# Substitutions in a minibinder for a PepSY domain protein

The target is a PepSY domain-containing protein from Sphingomonas.

Target sequence: MNFDRAGWAAERGNYDGESRRGGMVAQLDDAGITVGAARETVRSLLGEPDSTGPAADIYFLGRSATGPSFETYRIDYDSAGKVRAARVQRS

Starting binder: RPITSAEFRREMRLLRPDIEREIREIRERAPDEDDQAALLHAIGRFASRLRRELRARGIPFDSRDYADDLISIFREAAAAQ

Structure prediction before any mutation:
């Protein structure tokens, strides 16, 4: 299944409702978001993160499908700028 | 017509106590969560409530129009605490 990059990008800033991003997370590994991927590759695929730090990019995923909480997708990078971990975080 | 970024920022200053409360509640509920994720979660809770309140009054709201403003405002509020 191909990753819908445009659909992902269209949800940037959708903090107040349901977002398509949460349903797309399962496709990210096959799309190239894996341990060892370059930060530039992540940014090319996912666009500008909603929040970012020296060693992390964070994408807002919207409201959880099963509850009232919100989810974010956090990507951590090592000192060489390569993905070290990627995970969903729930509030 | 949608309000400008400057007008939105002015309105959010009136809601600063609510913004600070959302940040505080997320930090209390998930103290081990990193600050960046906590910030986004606090924004989500605040924006969802704001949308519901405005829609009850017949006023449309789309957080996409103010995404960078919301990030900036919440980041500033978190740093002040």
């Amino acid at each position: 299944m191909n990753f819908d990059r445009a659909g992902w990008a269209a949800e940037r800033g959708n903090y107040d409702g349901e977002s398509r991003r949460g349903g797309m997370v399962a496709q990210l590994d096959d799309a190239g978001i894996t341990v060892g991927a370059a930060r530039e590759t992540v940014r090319s695929l996912l666009g500008e993160p909603d929040s970012t730090g020296p060693a992390a990019d964070i994408y807002f995923l919207g409201r959880s499908a099963t509850g009232p909480s919100f989810e974010t997708y956090r990507i951590d990078y090592d000192s060489a700028g390569k993905v070290r971990a990627a995970r969903v975080q729930r509030s | 017509r949608p309000i400008t970024s400057a007008e939105f920022r002015r309105e959010m200053r009136l809601l600063r106590p609510d913004i600070e409360r959302e940040i505080r509640e997320i930090r209390e509920r998930a103290p081990d969560e990193d600050d960046q994720a906590a910030l986004l979660h606090a924004i989500g809770r605040f924006a969802s409530r704001l949308r519901r309140e405005l829609r009850a009054r017949g006023i449309p709201f789309d957080s996409r129009d103010y995404a960078d403003d919301l990030i900036s405002i919440f980041r500033e509020a978190a740093a002040a605490q």

All structures and outcomes here are computed predictions, untested by experiment.

## The target's Glu11 region and strand face

Step 1. Binder Arg64 forms a salt bridge with target Glu11, hydrogen-bonds to the backbones of Ala10 and Gly13, and touches Asn14. Assume Arg64 to Lys is introduced. Does binding drop?

Prediction: No, it stays level, so Arg remains. Lys keeps the hydrogen bonds but merely rests against Glu11, suggesting that the salt bridge is dispensable.

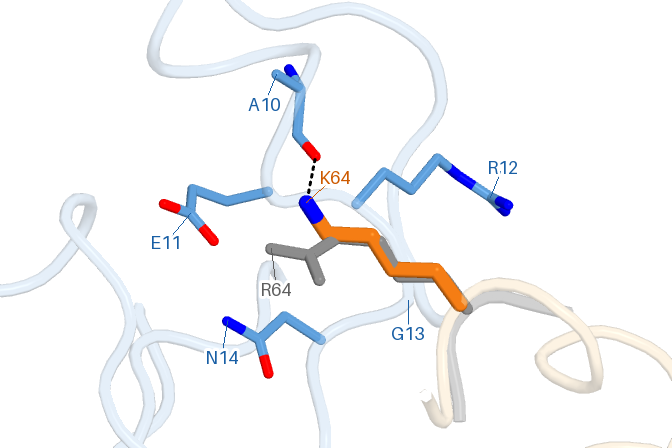
Arg64 to Lys near target Ala10 through Asn14, with the old side chain gray, the new one orange and target residues blue. In every panel, a dashed line is a polar contact in that particular model; the text follows the consensus of the predictions, so the two can differ.

Step 2. Binder His41, in the second helix, contacts target Phe70 and Ser91 and hydrogen-bonds to Thr72. Statement: His41 to Phe would impair recognition. True?

Prediction: Not true; recognition improves, making this the best design so far. Phe gives up the hydrogen bond but also reaches target Glu71, Gln89 and Arg90. The larger, more hydrophobic ring probably covers these strands better.

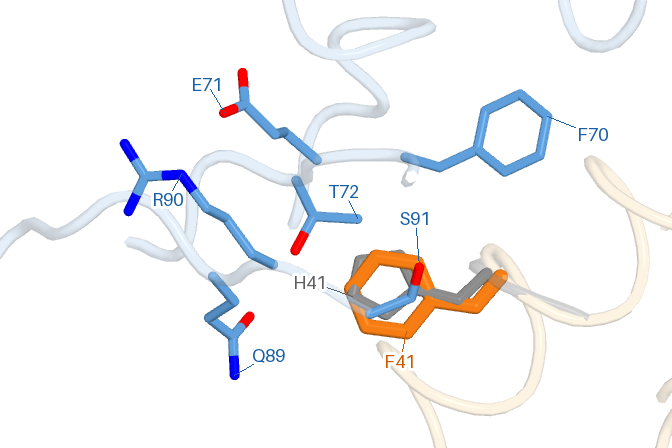
His41 to Phe beside target Phe70, Thr72 and Ser91.

Step 3. Can you tell whether Arg64 to Glu, replacing the binder's salt bridge to target Glu11, damages the interface?

Prediction: Yes, binding likely suffers, and Arg stays. The hydrogen bond to target Ala10 disappears, and the new negative charge sits near Glu11, where repulsion is the probable cost.

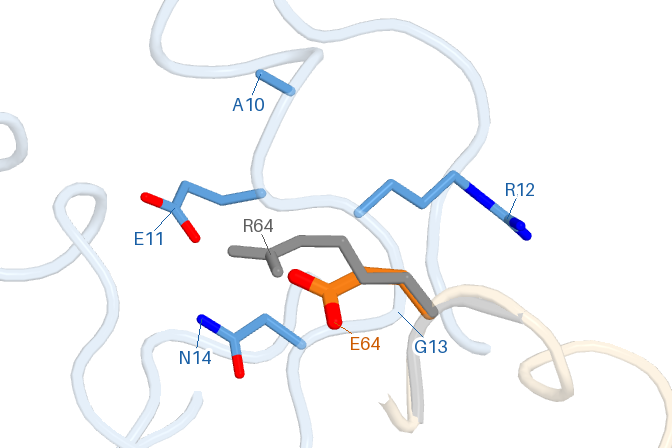
Arg64 to Glu near target Glu11, Gly13 and Asn14.

Step 4. In the best design so far, binder loop residue Glu33 hydrogen-bonds to target Gln89. Would Glu33 to Asp be worth keeping?

Prediction: Not especially; binding barely changes, so Glu remains. The shorter Asp makes no lasting target contact, which suggests that the bond contributes little.

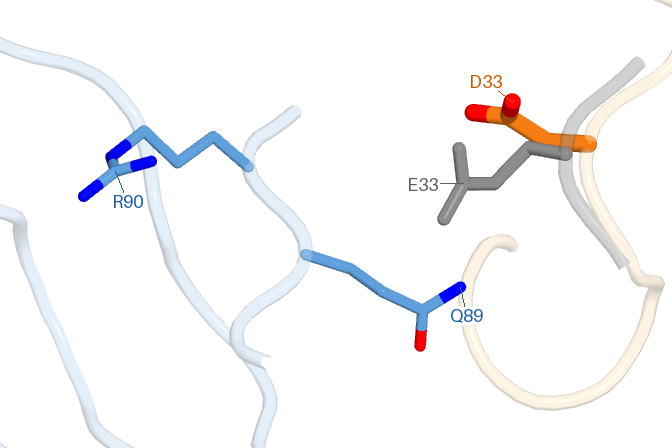
Glu33 to Asp near target Gln89 and Arg90.

Step 5. With Phe41 now in place, binder Arg64 still pairs with target Glu11. Does Arg64 to Lys make this binder stickier?

Prediction: No, it is about equally sticky, and Arg is retained. Lys again holds the backbones of target Ala10 and Gly13, apparently well enough without a salt bridge.

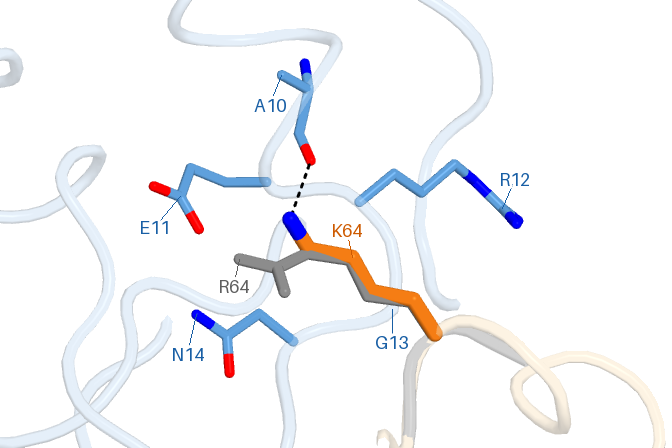
Arg64 to Lys beside target Ala10, Glu11 and Gly13.

## Along the binder's second helix

Step 6. Binder Ile43 lies against Tyr15 in a target loop. Would Ile43 to Ser hurt how the binder sticks?

Prediction: Yes, it hurts, and Ile stays. Ser loses touch with Tyr15, although binder Leu70 now meets it, and some contacts with target Thr72 and Gln89 lapse. A small polar side chain probably cannot replace hydrophobic packing against that ring.

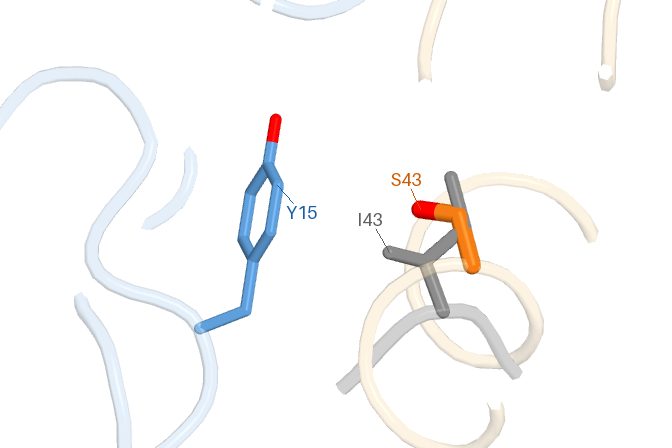
Ile43 to Ser next to target Tyr15.

Step 7. Binder Ile26, in the first helix, has no stable target contact, while Ala37 grazes target Ile58, Thr72 and Gln89. Assume Ile26 to Glu and Ala37 to Ser are introduced together. Does binding drop?

Prediction: No, it rises, and both enter the best design so far. Ser37 hydrogen-bonds to target Thr72 and Gln89, while Glu26 makes no steady contact. Elsewhere, binder Arg29 meets target Ser91 and contacts with Asp16 rearrange. The hydroxyl plausibly helps, but neither substitution is tested alone.

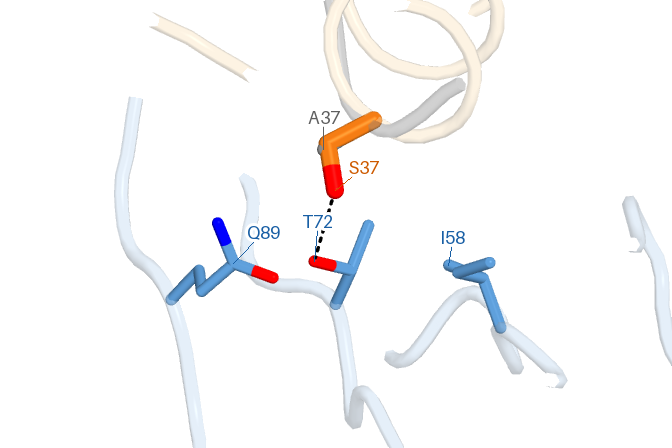
Ala37 to Ser among target Ile58, Thr72 and Gln89.

Step 8. Binder Phe41 covers target Phe70, Glu71, Thr72, Arg90 and Ser91. Statement: Phe41 to Tyr would impair recognition. True?

Prediction: Not true; recognition improves, and this becomes the best design so far. Tyr keeps most of the packing and hydrogen-bonds to target Thr72. It seems to combine the large ring of Phe with the polar bond that His offers.

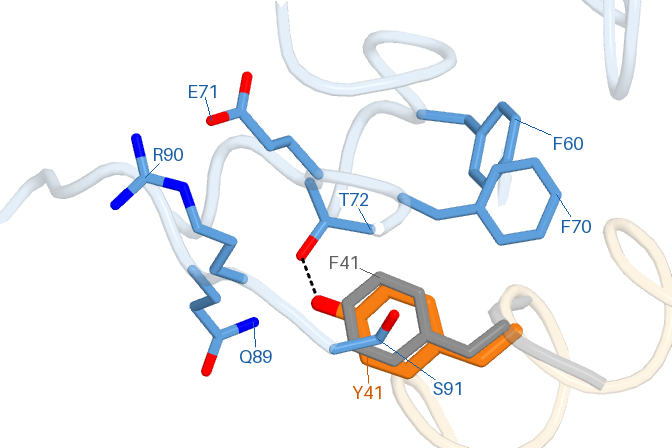
Phe41 to Tyr beside target Phe70, Glu71, Thr72 and Ser91.

Step 9. Binder Leu40 nestles among target Asp50, Ser51, Ile58, Phe60 and Thr72. Can you tell whether Leu40 to Tyr damages the interface?

Prediction: Yes, binding likely suffers badly, so Leu stays. Tyr reaches target Tyr15 and hydrogen-bonds to the Asp50 backbone, but leaves Ile58 and Thr72. The ring is probably too bulky to sit where Leu does.

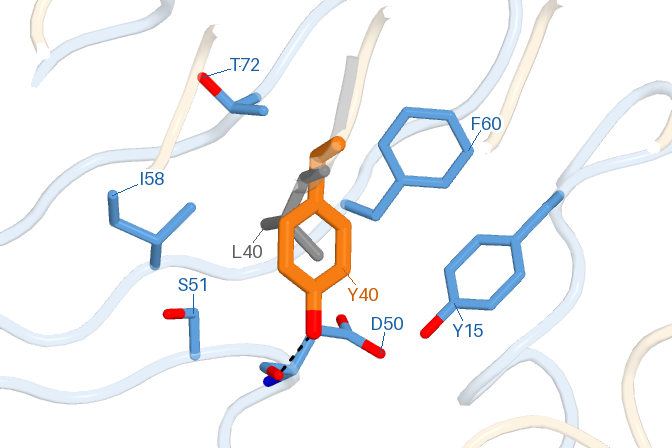
Leu40 to Tyr among target Tyr15, Asp50, Ile58 and Phe60.

Step 10. Would Leu40 to Asp, at the same binder position against target Ile58 and Phe60, be worth keeping?

Prediction: No, binding declines sharply, and Leu is kept. Asp hydrogen-bonds to target Ser51 and touches Phe60, but loses the remaining packing. A short, charged side chain likely suits this partly hydrophobic patch poorly.

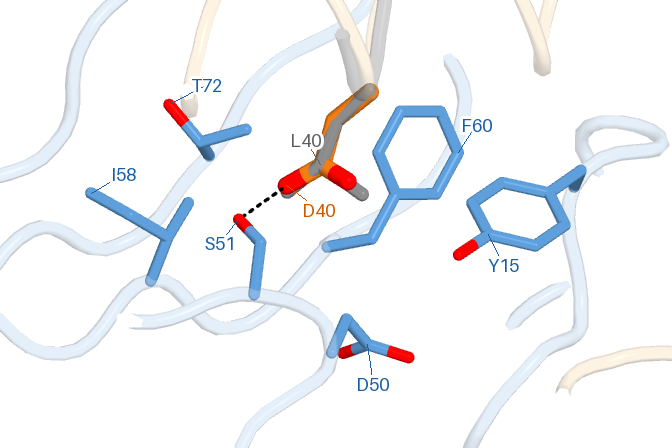
Leu40 to Asp among target Ser51, Ile58 and Phe60.

Step 11. Binder Arg51, which forms a salt bridge with target Asp16 in some earlier models, now only brushes Asp16 and Gly17. Does Arg51 to Asp make the binder stickier?

Prediction: No, it is far less sticky, and Arg remains. The substitution puts a negative charge close to Asp16. Repulsion is the likely cause, so even a lightly touching position can matter.

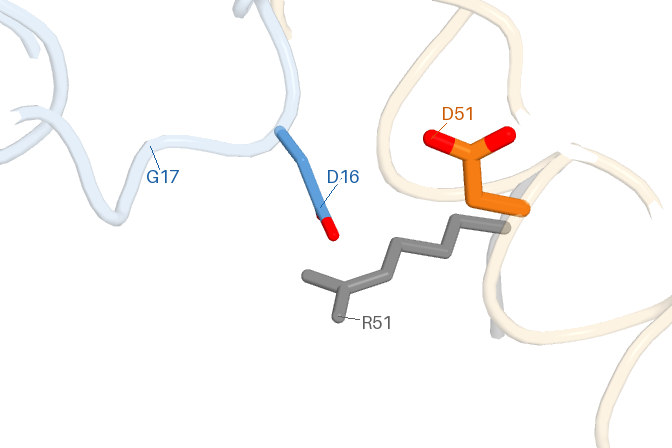
Arg51 to Asp near target Asp16 and Gly17.

## Around the target's Gly13, Arg74 and Gln89

Step 12. In the binder's third helix, Ser63 touches target Tyr15 and hydrogen-bonds to the Gly13 and Tyr15 backbones, while Arg64 engages Glu11, Gly13 and Asn14. Would Ser63 to Phe with Arg64 to His hurt binding?

Prediction: Yes, the pair hurts and is dropped. Phe63 rests on target Asp16, and His64 touches Asn14 and bonds to the Ala10 backbone. Losing the bonds to Gly13 and Tyr15 may explain the decline, but the two effects cannot be separated.

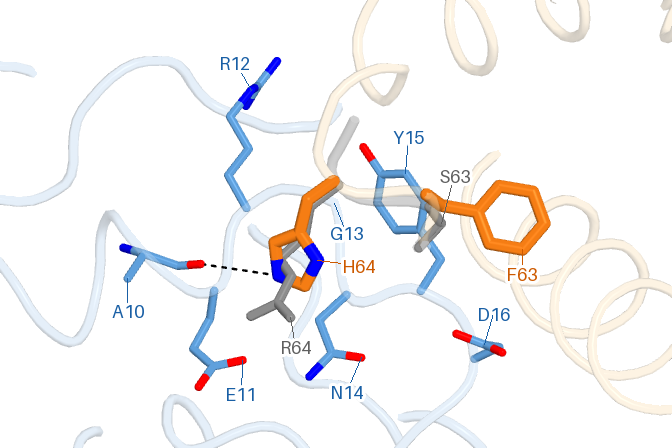
Ser63 to Phe and Arg64 to His along target Ala10 through Asp16.

Step 13. Binder Ser37 hydrogen-bonds to target Gln89. Assume Ser37 to Met is introduced. Does binding drop?

Prediction: Yes, it drops, so Ser stays. Met lies against target Ile58 and Gln89 without the hydrogen bond, suggesting that a small polar group fits better than added bulk.

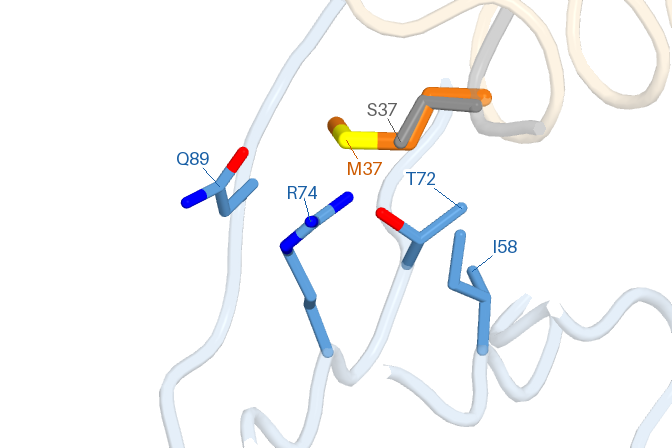
Ser37 to Met near target Ile58, Thr72 and Gln89.

Step 14. Binder Arg64 still contacts target Glu11, Gly13 and Asn14. Statement: Arg64 to Gln would impair recognition. True?

Prediction: Not true; recognition holds steady, and Arg is retained. Gln lacks the salt bridge but keeps the Gly13 bond and adds bonds to the target's Ala10 and Arg12 backbones. A neutral hydrogen-bond donor apparently suffices.

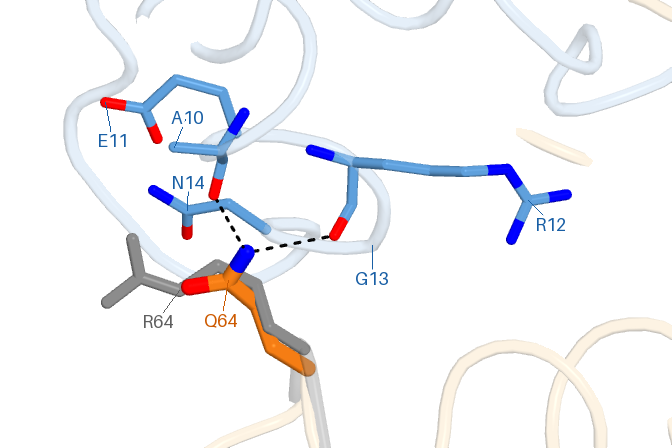
Arg64 to Gln beside target Ala10, Arg12 and Gly13.

Step 15. Binder loop residue Asp34 forms a salt bridge with target Arg74. Can you tell whether Asp34 to Glu damages the interface?

Prediction: Yes, binding likely suffers, and Asp stays. Glu makes the same salt bridge, so the contacts do not explain the loss.

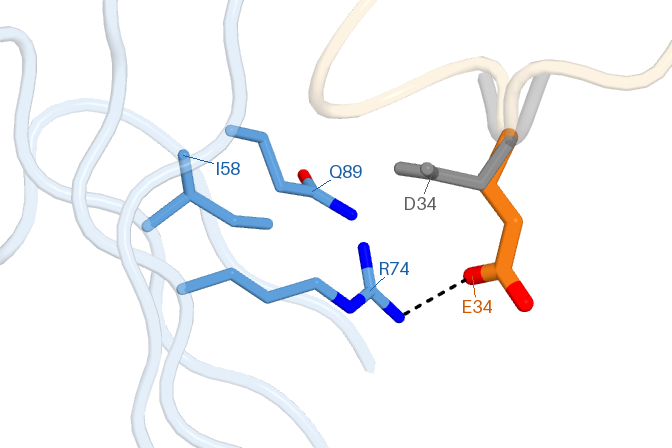
Asp34 to Glu near target Arg74 and Gln89.

Step 16. Binder Asp34 pairs with target Arg74, while Gln36 touches Gly53 and makes a backbone hydrogen bond to Ser51. Would Asp34 to Tyr with Gln36 to Leu be worth keeping?

Prediction: No, binding declines, and neither is kept. Leu36 retains the backbone bond and meets target Thr52 and Ile58, but Tyr34 finds no lasting partner. The lost salt bridge is a plausible cause, though either substitution could contribute.

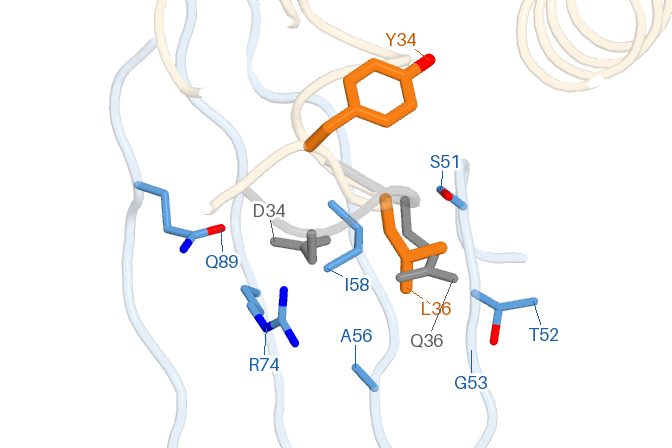
Asp34 to Tyr and Gln36 to Leu near target Ser51, Thr52, Ile58 and Arg74.

## The whole interface

The best design overall comes from step 8 and carries Ile26 to Glu, Ala37 to Ser and His41 to Tyr. It is predicted to bind far better than the starting design, with a confidently modelled interface.

Final binder: RPITSAEFRREMRLLRPDIEREIREERERAPDEDDQSALLYAIGRFASRLRRELRARGIPFDSRDYADDLISIFREAAAAQ

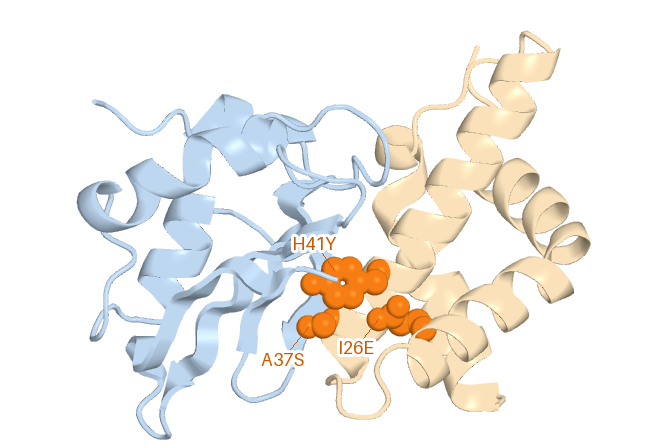
The final complex, with the target pale blue, the binder pale orange and side chains that differ from the start as orange spheres.

On the target's strands, the predictions favor Leu at binder position 40, against Ile58 and Phe60; Tyr and Asp there are both very costly. Binder position 41 does best with a large aromatic ring that can also hydrogen-bond to target Thr72. Nearby, the models prefer small, polar Ser37 over Met, and Asp34 over Glu as the partner for target Arg74.

Around the target's Tyr15 loop, the predictions favor hydrophobic Ile43 against the ring and are consistent with keeping Ser63 bonded to the backbone. Binder position 64 accepts Arg, Lys or Gln, each able to donate hydrogen bonds. Acidic side chains are best avoided there and especially at position 51, where they face the target's Glu11 and Asp16, respectively.